# Minibinder mutations at a helical face of a MarR-type protein

The binder covers a helical stretch of the target where leucines and an alanine lie among acidic side chains. The target is an HTH marR-type domain-containing protein from Pseudomonadota, and the binder is a 92-residue minibinder. Nothing here is measured at the bench: all structures and effects on binding are model predictions.

Target sequence: MTTEETPLAPALKRTDRSLPIALLRARETLMIPVREMLLQSRITEQKYRVLRVVEESGPIEQTRIAQKACLHQPSLTRIMHALDRDGFLVRTTNEHDKRQTIAVITDAGRQLILEHTALSEDLFLRLENQFGTEKMDTLLDLLDELQQVQL

Starting binder: HHHHKTPSDRRVEHLERVAEELRDFISQLIKQNGIHSPELDALAAEIDRLLEELRALVKQGGPAGNAGARAVAHKIFANYIKLRQLFKRLAA

Modelled complex:
């Protein structure tokens, strides 16, 4: 045991009341069944997330995908290469700015998304039924608002 | 009458769009592969019936229409999962 006076530790917020930790825990709970579904398809969570962003956005400049898919650029570059190689999206140079790369989903990429969408939507319907549809809508709205906070 | 669409309205409209795309994909999948069985045909027909119900419930709208639409969408997706499993077995 130490005999010297130790500064009092600052009061720690309970981990279930720490916003970053609460968000991490909620995400991991929801992602477990999603990852199991994606494992059967031999596509990673990150690859699927990129395809969903491109499908949802339509033709999209590659640097915009990183923000929307919550990926760092080195990871996105590797994923984009793999998806292009495997025929799930194509990349073209912007005619008006040769430094820009535009990504567009292919029919094969869209079919991959549809193949797994039934499983995903059914999972989220069960989640909505258990959690409550109004609570789910409120939560999604609050998460959008949280992203607009500028600190 | 003009209605302001609620999040619930937008959710069930999205579910209907997904269900429509899945139905079209089923038709393409069967046609392209030429695989037929009475069980496969029965699942596809049940999905068609449920999709007609879904369309009507989304058109009805409101809390009751939207609750029904979510329930029917769940049945469509469950039957689609069964259909895909059967198709993989028949294609093997």
């Amino acid at each position: 045991m130490t005999t010297e006076e130790t500064p009092l530790a600052p009061a720690l917020k309970r981990t279930d009341r720490s916003l970053p930790i609460a968000l991490l825990r909620a995400r991991e709970t929801l992602m477990i069944p999603v990852r199991e579904m994606l494992l059967q398809s031999r596509i990673t969570e990150q690859k699927y997330r990129v395809l969903r962003v491109v499908e949802e956005s339509g033709p999209i400049e590659q640097t915009r995908i990183a923000q929307k898919a919550c990926l760092h650029q080195p990871s996105l570059t590797r994923i984009m290469h793999a998806l292009d190689r495997d025929g799930f999206l194509v990349r073209t140079t912007n005619e008006h700015d040769k430094r820009q790369t535009i990504a567009v989903i292919t029919d094969a990429g869209r079919q991959l998304i549809l193949e797994h969408t039934a499983l995903s939507e059914d999972l989220f319907l069960r989640l909505e039924n258990q959690f409550g549809t109004e609570k789910m809508d409120t939560l999604l709205d609050l998460l959008d608002e949280l992203q607009q906070v500028q600190l | 009458h003009h209605h302001h669409k609620t999040p619930s309205d937008r959710r069930v409209e999205h579910l209907e769009r997904v269900a429509e795309e899945l139905r079209d994909f089923i038709s393409q999948l069967i046609k392209q592969n030429g695989i037929h069985s009475p069980e496969l045909d029965a699942l596809a027909a049940e999905i068609d019936r449920l999709l007609e119900e879904l369309r009507a419930l989304v058109k009805q709208g409101g809390p009751a229409g939207n609750a029904g639409a979510r329930a029917v969408a769940h049945k469509i997706f469950a039957n689609y999962i069964k259909l895909r499993q059967l198709f993989k077995r028949l294609a093997a």

Binder helices 1 and 3 lie across target L114, A118, L119 and L125, while their polar side chains meet target E115, E121, D122 and E128. Each candidate is made from, and compared with, the reference, meaning the best design so far.

## The middle of helix 3 and the length of helix 1

I81V shortens a helix 3 isoleucine that rests on target L119. All told, the I81V variant is predicted to bind the target about as well as the reference. Valine still reaches L119, so the extra carbon seems to add little here. The reference keeps I81.

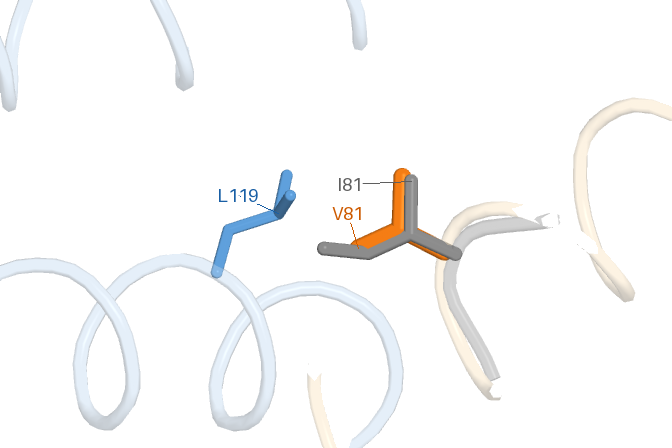
I81V beside target L119, with the old side chain gray, the new one orange and target residues blue. Dashes in these pictures mark polar contacts in a single prediction; the text goes by what most predictions agree on, which may be fewer bonds.

S8Q lengthens a serine near the start of helix 1 that only grazes target D137. As far as predicted binding goes, S8Q is beneficial. Glutamine hydrogen-bonds to D137 and lies against target T133, probably because its longer arm spans a gap that serine cannot. S8Q joins the reference.

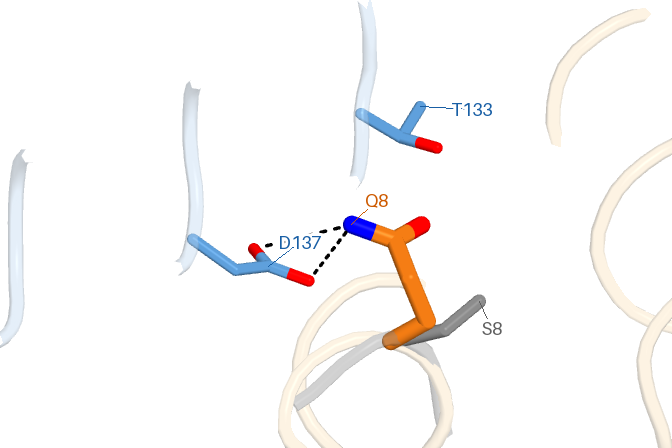
S8Q with target T133 and D137.

H14N+R70L changes both contact helices: binder H14 hydrogen-bonds to target E121, and R70 leans on target L125 and T133. Logged H14N+R70L. Predicted affinity for the target: much worsened. N14 finds no lasting partner, and L70 retains only L125. Despite new contacts from binder E21 and Y80, binder Q8, L15 and F77 each lose some packing. Both replacements may be too short, but their effects cannot be separated. Neither is kept.

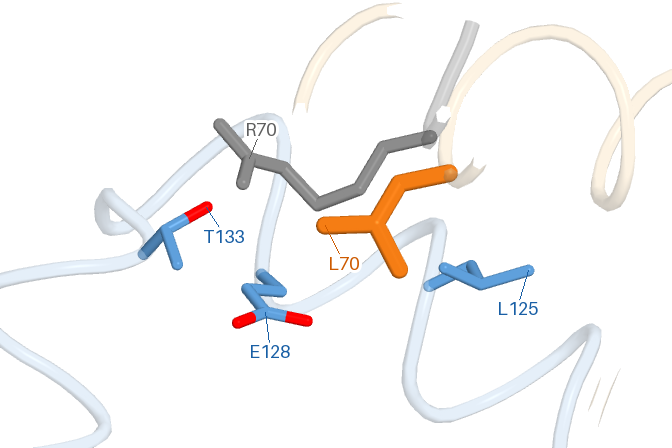
R70L with target L125, E128 and T133.

Q28N trims a helix 1 glutamine that has no persistent contact with the target. All told, the Q28N variant is expected to bind essentially no differently. Asparagine also stays clear of the target, which likely explains the indifference. The reference stands.

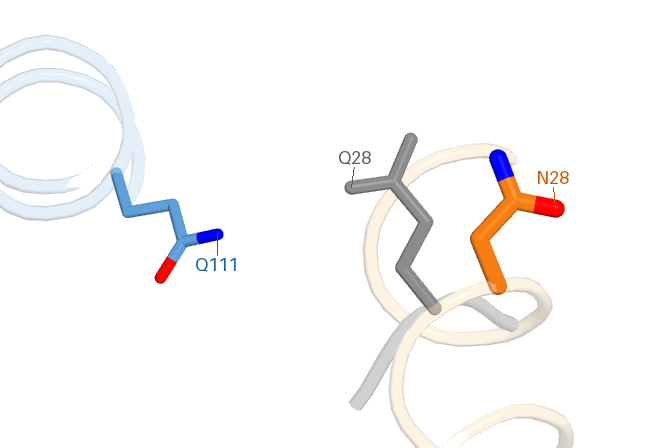
Q28N with target Q111.

R11V+V18H alters two helix 1 positions. Binder R11 forms salt bridges with target E121 and E128 and touches target F124, while V18 just brushes target T117 and E121. As far as modelled binding goes, R11V+V18H is severely detrimental. The candidate cannot be placed reliably on the target and is dropped. Valine cannot replace the salt bridges and histidine may crowd position 18, so either could be responsible.

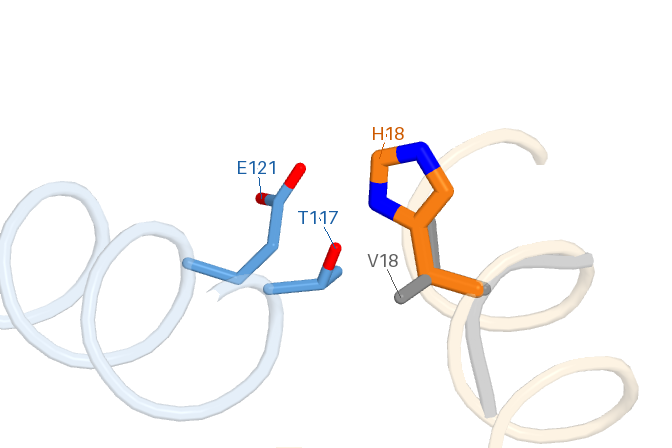
V18H, laid onto the reference pose, with target T117 and E121.

R11E+H14F reverses the charge facing target E121 and E128 and replaces the histidine that hydrogen-bonds to E121. Logged R11E+H14F. Computed affinity: sharply worsened. No dependable bound arrangement emerges. Glutamate would plausibly repel the two acids, and phenylalanine has no side-chain hydrogen-bond donor to offer them. The reference retains R11 and H14.

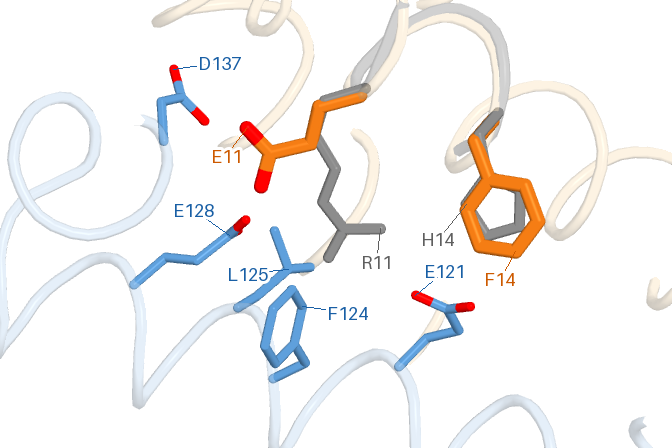
R11E+H14F, laid onto the reference pose, with target E121, F124, L125, E128 and D137.

## The contact face of helix 3 and its helix 1 neighbours

L29K+H74R replaces a helix 1 leucine with no regular target partner and a helix 3 histidine that hydrogen-bonds to target D122. All told, the L29K+H74R variant is predicted to bind the target more strongly. K29 forms a salt bridge with target E115, and R74 lies along target L125 and R126, despite the latter's like charge. Binder L22, I81 and R84 gain contacts with target T117, D122 and Q40 respectively, while binder R11 leaves target F124. Added positive charge probably suits this acidic surface, though neither mutation can be credited alone. Both enter the reference.

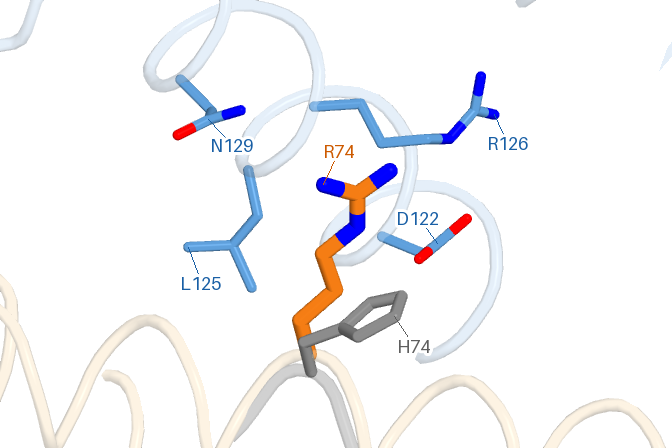
H74R with target D122, L125, R126 and N129.

F77R+K88T acts on helix 3, where F77 covers target A118, E121 and L125 and K88 hydrogen-bonds to target Q40. As far as predicted binding goes, F77R+K88T is highly detrimental. The modelled complex is too uncertain to read contacts from. Placing a charge on a largely nonpolar patch is a likely cost, although the change at 88 may contribute. The pair is discarded.

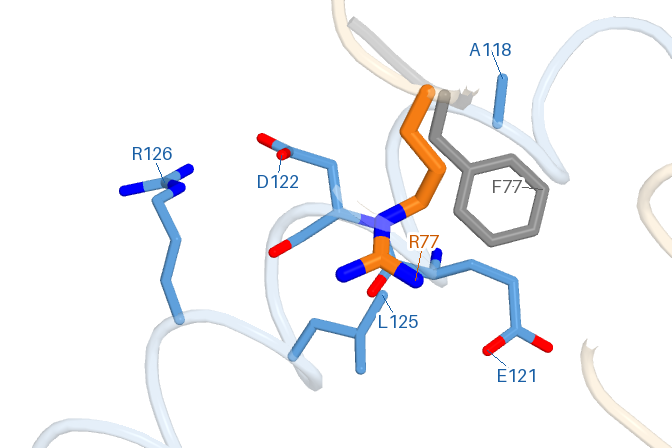
F77R, laid onto the reference pose, with target A118, E121, D122, L125 and R126.

F77V alone exchanges that same ring over target A118, E121 and L125 for a small branched side chain. Logged F77V. Expected affinity: greatly worsened. Valine touches target A118 and D122 but misses E121 and L125. Helix 1 contacts change as well, including loss of the salt bridge from binder K29 to target E115. Being nonpolar is apparently not enough, and the ring's breadth seems to help seat the binder. F77 stays.

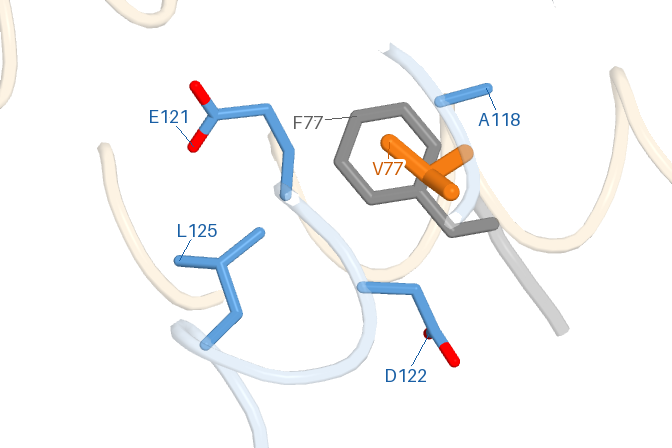
F77V with target A118, E121, D122 and L125.

R84K swaps a helix 3 arginine that hydrogen-bonds to target Q40 and to the backbone of target E115. All told, the R84K variant binds about the same in the model. Lysine preserves the backbone bond without the one to Q40, suggesting that the latter is dispensable and either long, positive donor serves. The reference continues with R84.

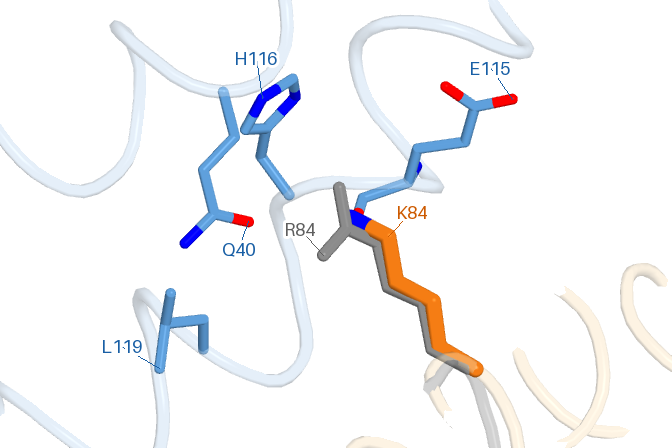
R84K with target Q40, E115, H116 and L119.

E21W+F25M changes successive turns of helix 1, where E21 touches target L114 and F25 spreads over target Q111, L114 and E115. As far as computed binding goes, E21W+F25M is detrimental. Both new side chains contact only L114. Binder R84 gains packing against target E115, but binder I81 parts from target D122. Methionine's narrower coverage may explain the decline, though the tryptophan could share the blame. Neither is retained.

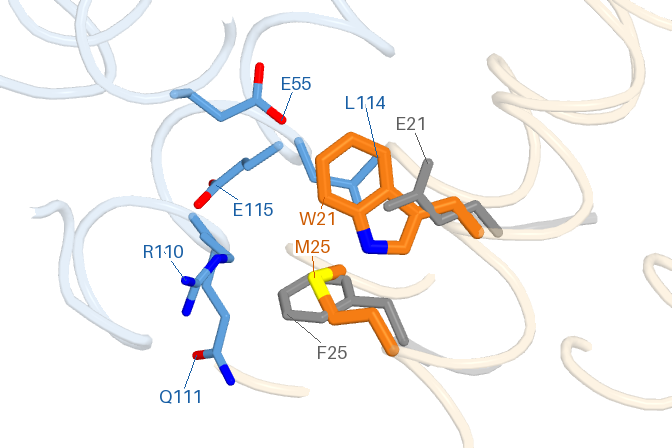
E21W+F25M with target E55, R110, Q111, L114 and E115.

R74P puts proline in helix 3, replacing the arginine that lies along target L125 and R126. Logged R74P. Predicted affinity: much worsened. Proline keeps only L125. Binder R70 trades L125 for polar contacts with target E128 and N129, and binder L22 and I81 lose some packing. Proline lacks the backbone amide hydrogen that a helix uses, so distortion probably compounds the loss of reach. The reference is unchanged.

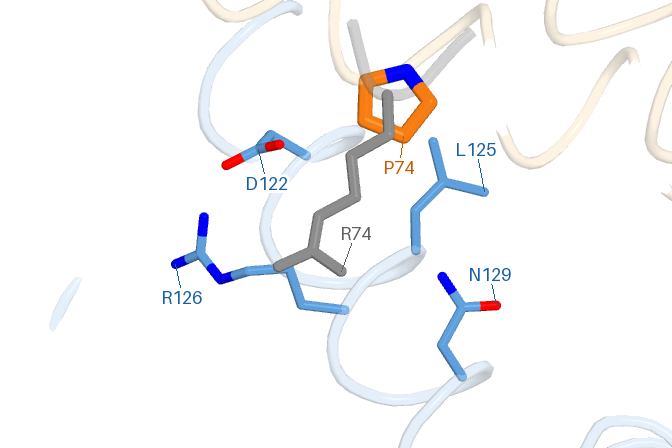
R74P with target D122, L125, R126 and N129.

## Around target L114, E115 and D122

R11G+L22F removes the binder side chain bridging target E121 and E128 and enlarges the helix 1 leucine seated among target L114, T117 and A118. All told, the R11G+L22F variant is predicted to bind far more weakly. Its position on the target is unresolved. Glycine forfeits the salt bridges and may loosen the helix, while phenylalanine may overfill the leucine's space. The candidate is set aside.

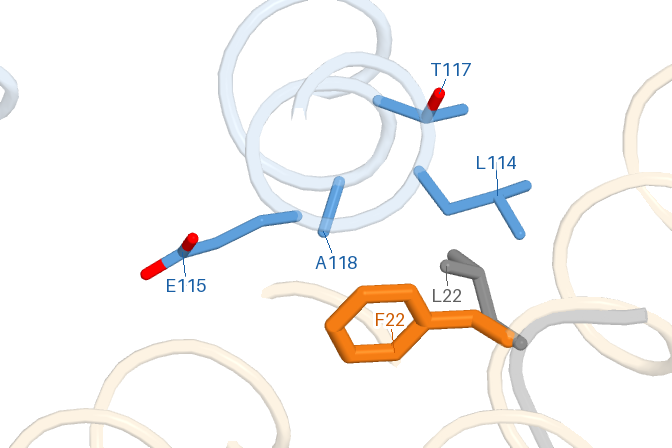
L22F with target L114, E115, T117 and A118.

F25E+R74A replaces the binder ring over target Q111, L114 and E115, along with the arginine against target L125 and R126. As far as modelled binding goes, F25E+R74A is strongly detrimental. E25 merely skims Q111 and L114, A74 hardly reaches target D122 and L125, and binder F77 and I81 both lose target A118. Reduced packing on both helices is the likely cause, perhaps aggravated by an acid near E115. Neither mutation goes forward.

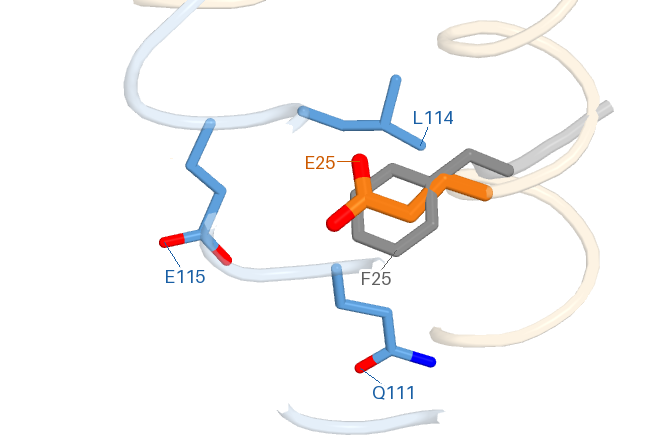
F25E with target Q111, L114 and E115.

I26Y places an aromatic ring at a helix 1 position where isoleucine makes no sustained target contact. Logged I26Y. Predicted affinity for the target: improved. Tyrosine makes only glancing contact with target E115, so the contacts do not explain the gain. I26Y becomes part of the reference.

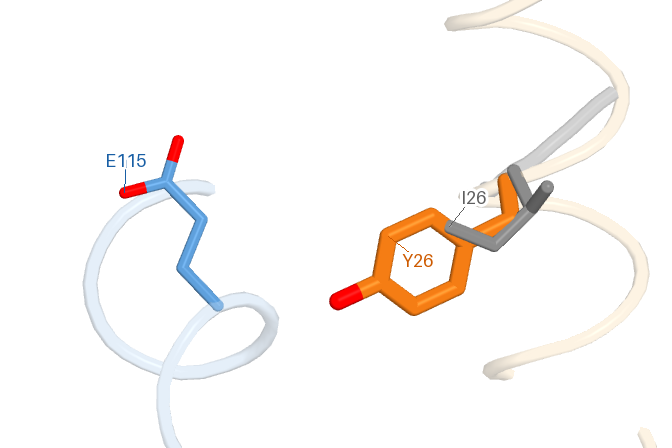
I26Y with target E115.

A78Q extends a helix 3 alanine that has no consistent partner on the target. All told, the A78Q variant is expected to bind much as the reference does. Glutamine brushes target D122, and binder V18 picks up target E121, apparently too little to matter. The reference keeps A78.

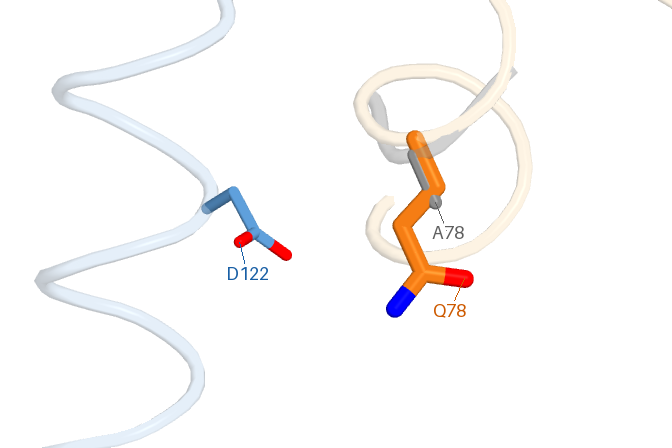
A78Q with target D122.

L22K+R84F replaces the binder leucine among target L114, T117 and A118 and the arginine bonded to the backbone of target E115. As far as predicted binding goes, L22K+R84F is severely detrimental. K22 hydrogen-bonds to the L114 backbone in place of the leucine's packing, while F84 rests on E115 without the hydrogen bond. Binder E21 loses L114, and binder K29 loses its salt bridge. A charge in a nonpolar seat and a missing donor are both plausible costs. The pair is dropped.

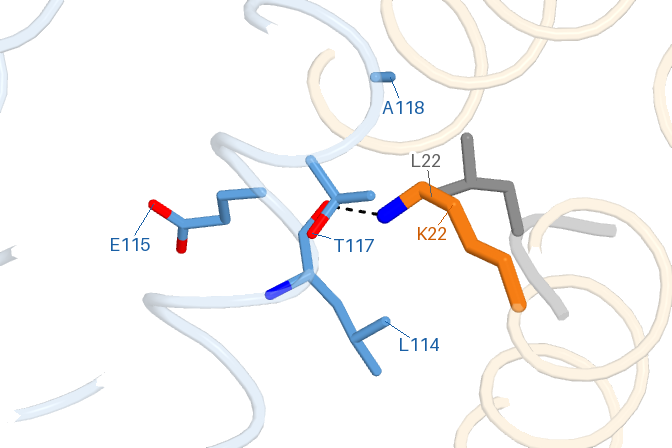
L22K with target L114, E115, T117 and A118.

F25T+R74F shrinks the binder side chain covering target Q111, L114 and E115 and puts a ring where arginine meets target L125 and R126. Logged F25T+R74F. Computed affinity: greatly worsened. The model gives no trustworthy placement, so new contacts are unknown. Loss of the ring at 25 would fit the other candidates altered there, but F74 may also be unsuitable. The reference stands.

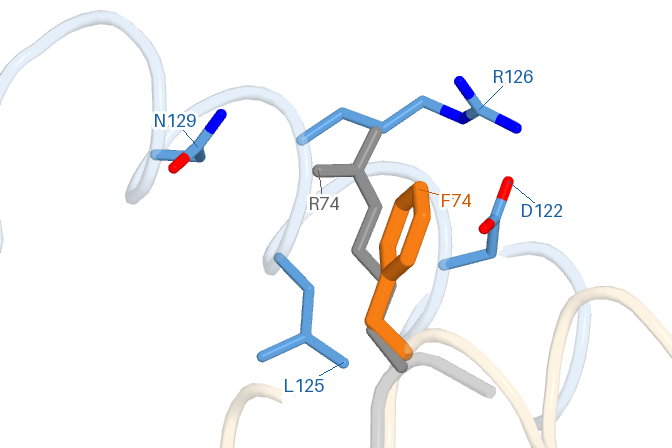
R74F with target D122, L125, R126 and N129.

## The whole interface

The best design carries S8Q+I26Y+L29K+H74R. It is predicted to bind far better than the starting binder, and its interface is modelled with confidence.

Final binder: HHHHKTPQDRRVEHLERVAEELRDFYSQKIKQNGIHSPELDALAAEIDRLLEELRALVKQGGPAGNAGARAVARKIFANYIKLRQLFKRLAA

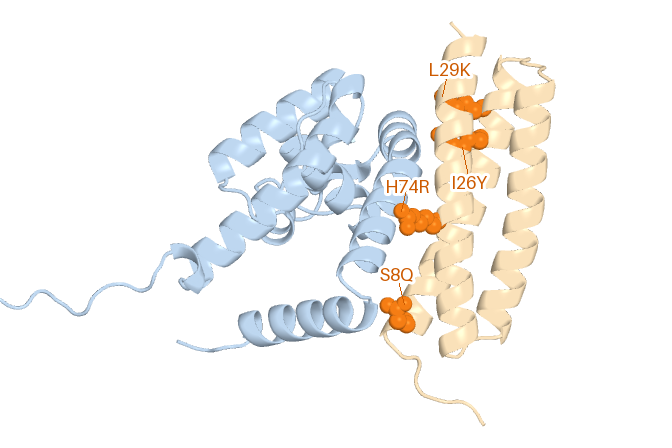
The final complex, with the target pale blue, the binder pale orange and side chains that differ from the start as orange spheres.

The predictions favor a nonpolar centre, with binder F77 over target A118 and L125 and binder L22 and F25 around target L114. The case for a broad ring is clearest at 77, since positions 22 and 25 change only alongside other mutations. Binder position 81 accepts isoleucine or valine.

Around that centre, they favor positive charges and hydrogen-bond donors that reach the target's acids: binder Q8 for D137, R11 for E121 and E128, H14 for E121, and K29 for E115. Arginine at binder position 74 supplies packing against target L125 and R126. Of these, the support for R11, H14 and K29, and for arginine over histidine at 74, comes from paired mutations. Arginine or lysine serves at binder position 84, and tyrosine is favored at 26 for reasons the contacts leave open.

The predictions argue against proline within helix 3 and a small side chain at 77. With less certainty about individual mutations, they also disfavor charges in the nonpolar centre and removal or reversal of the positive charge at binder position 11.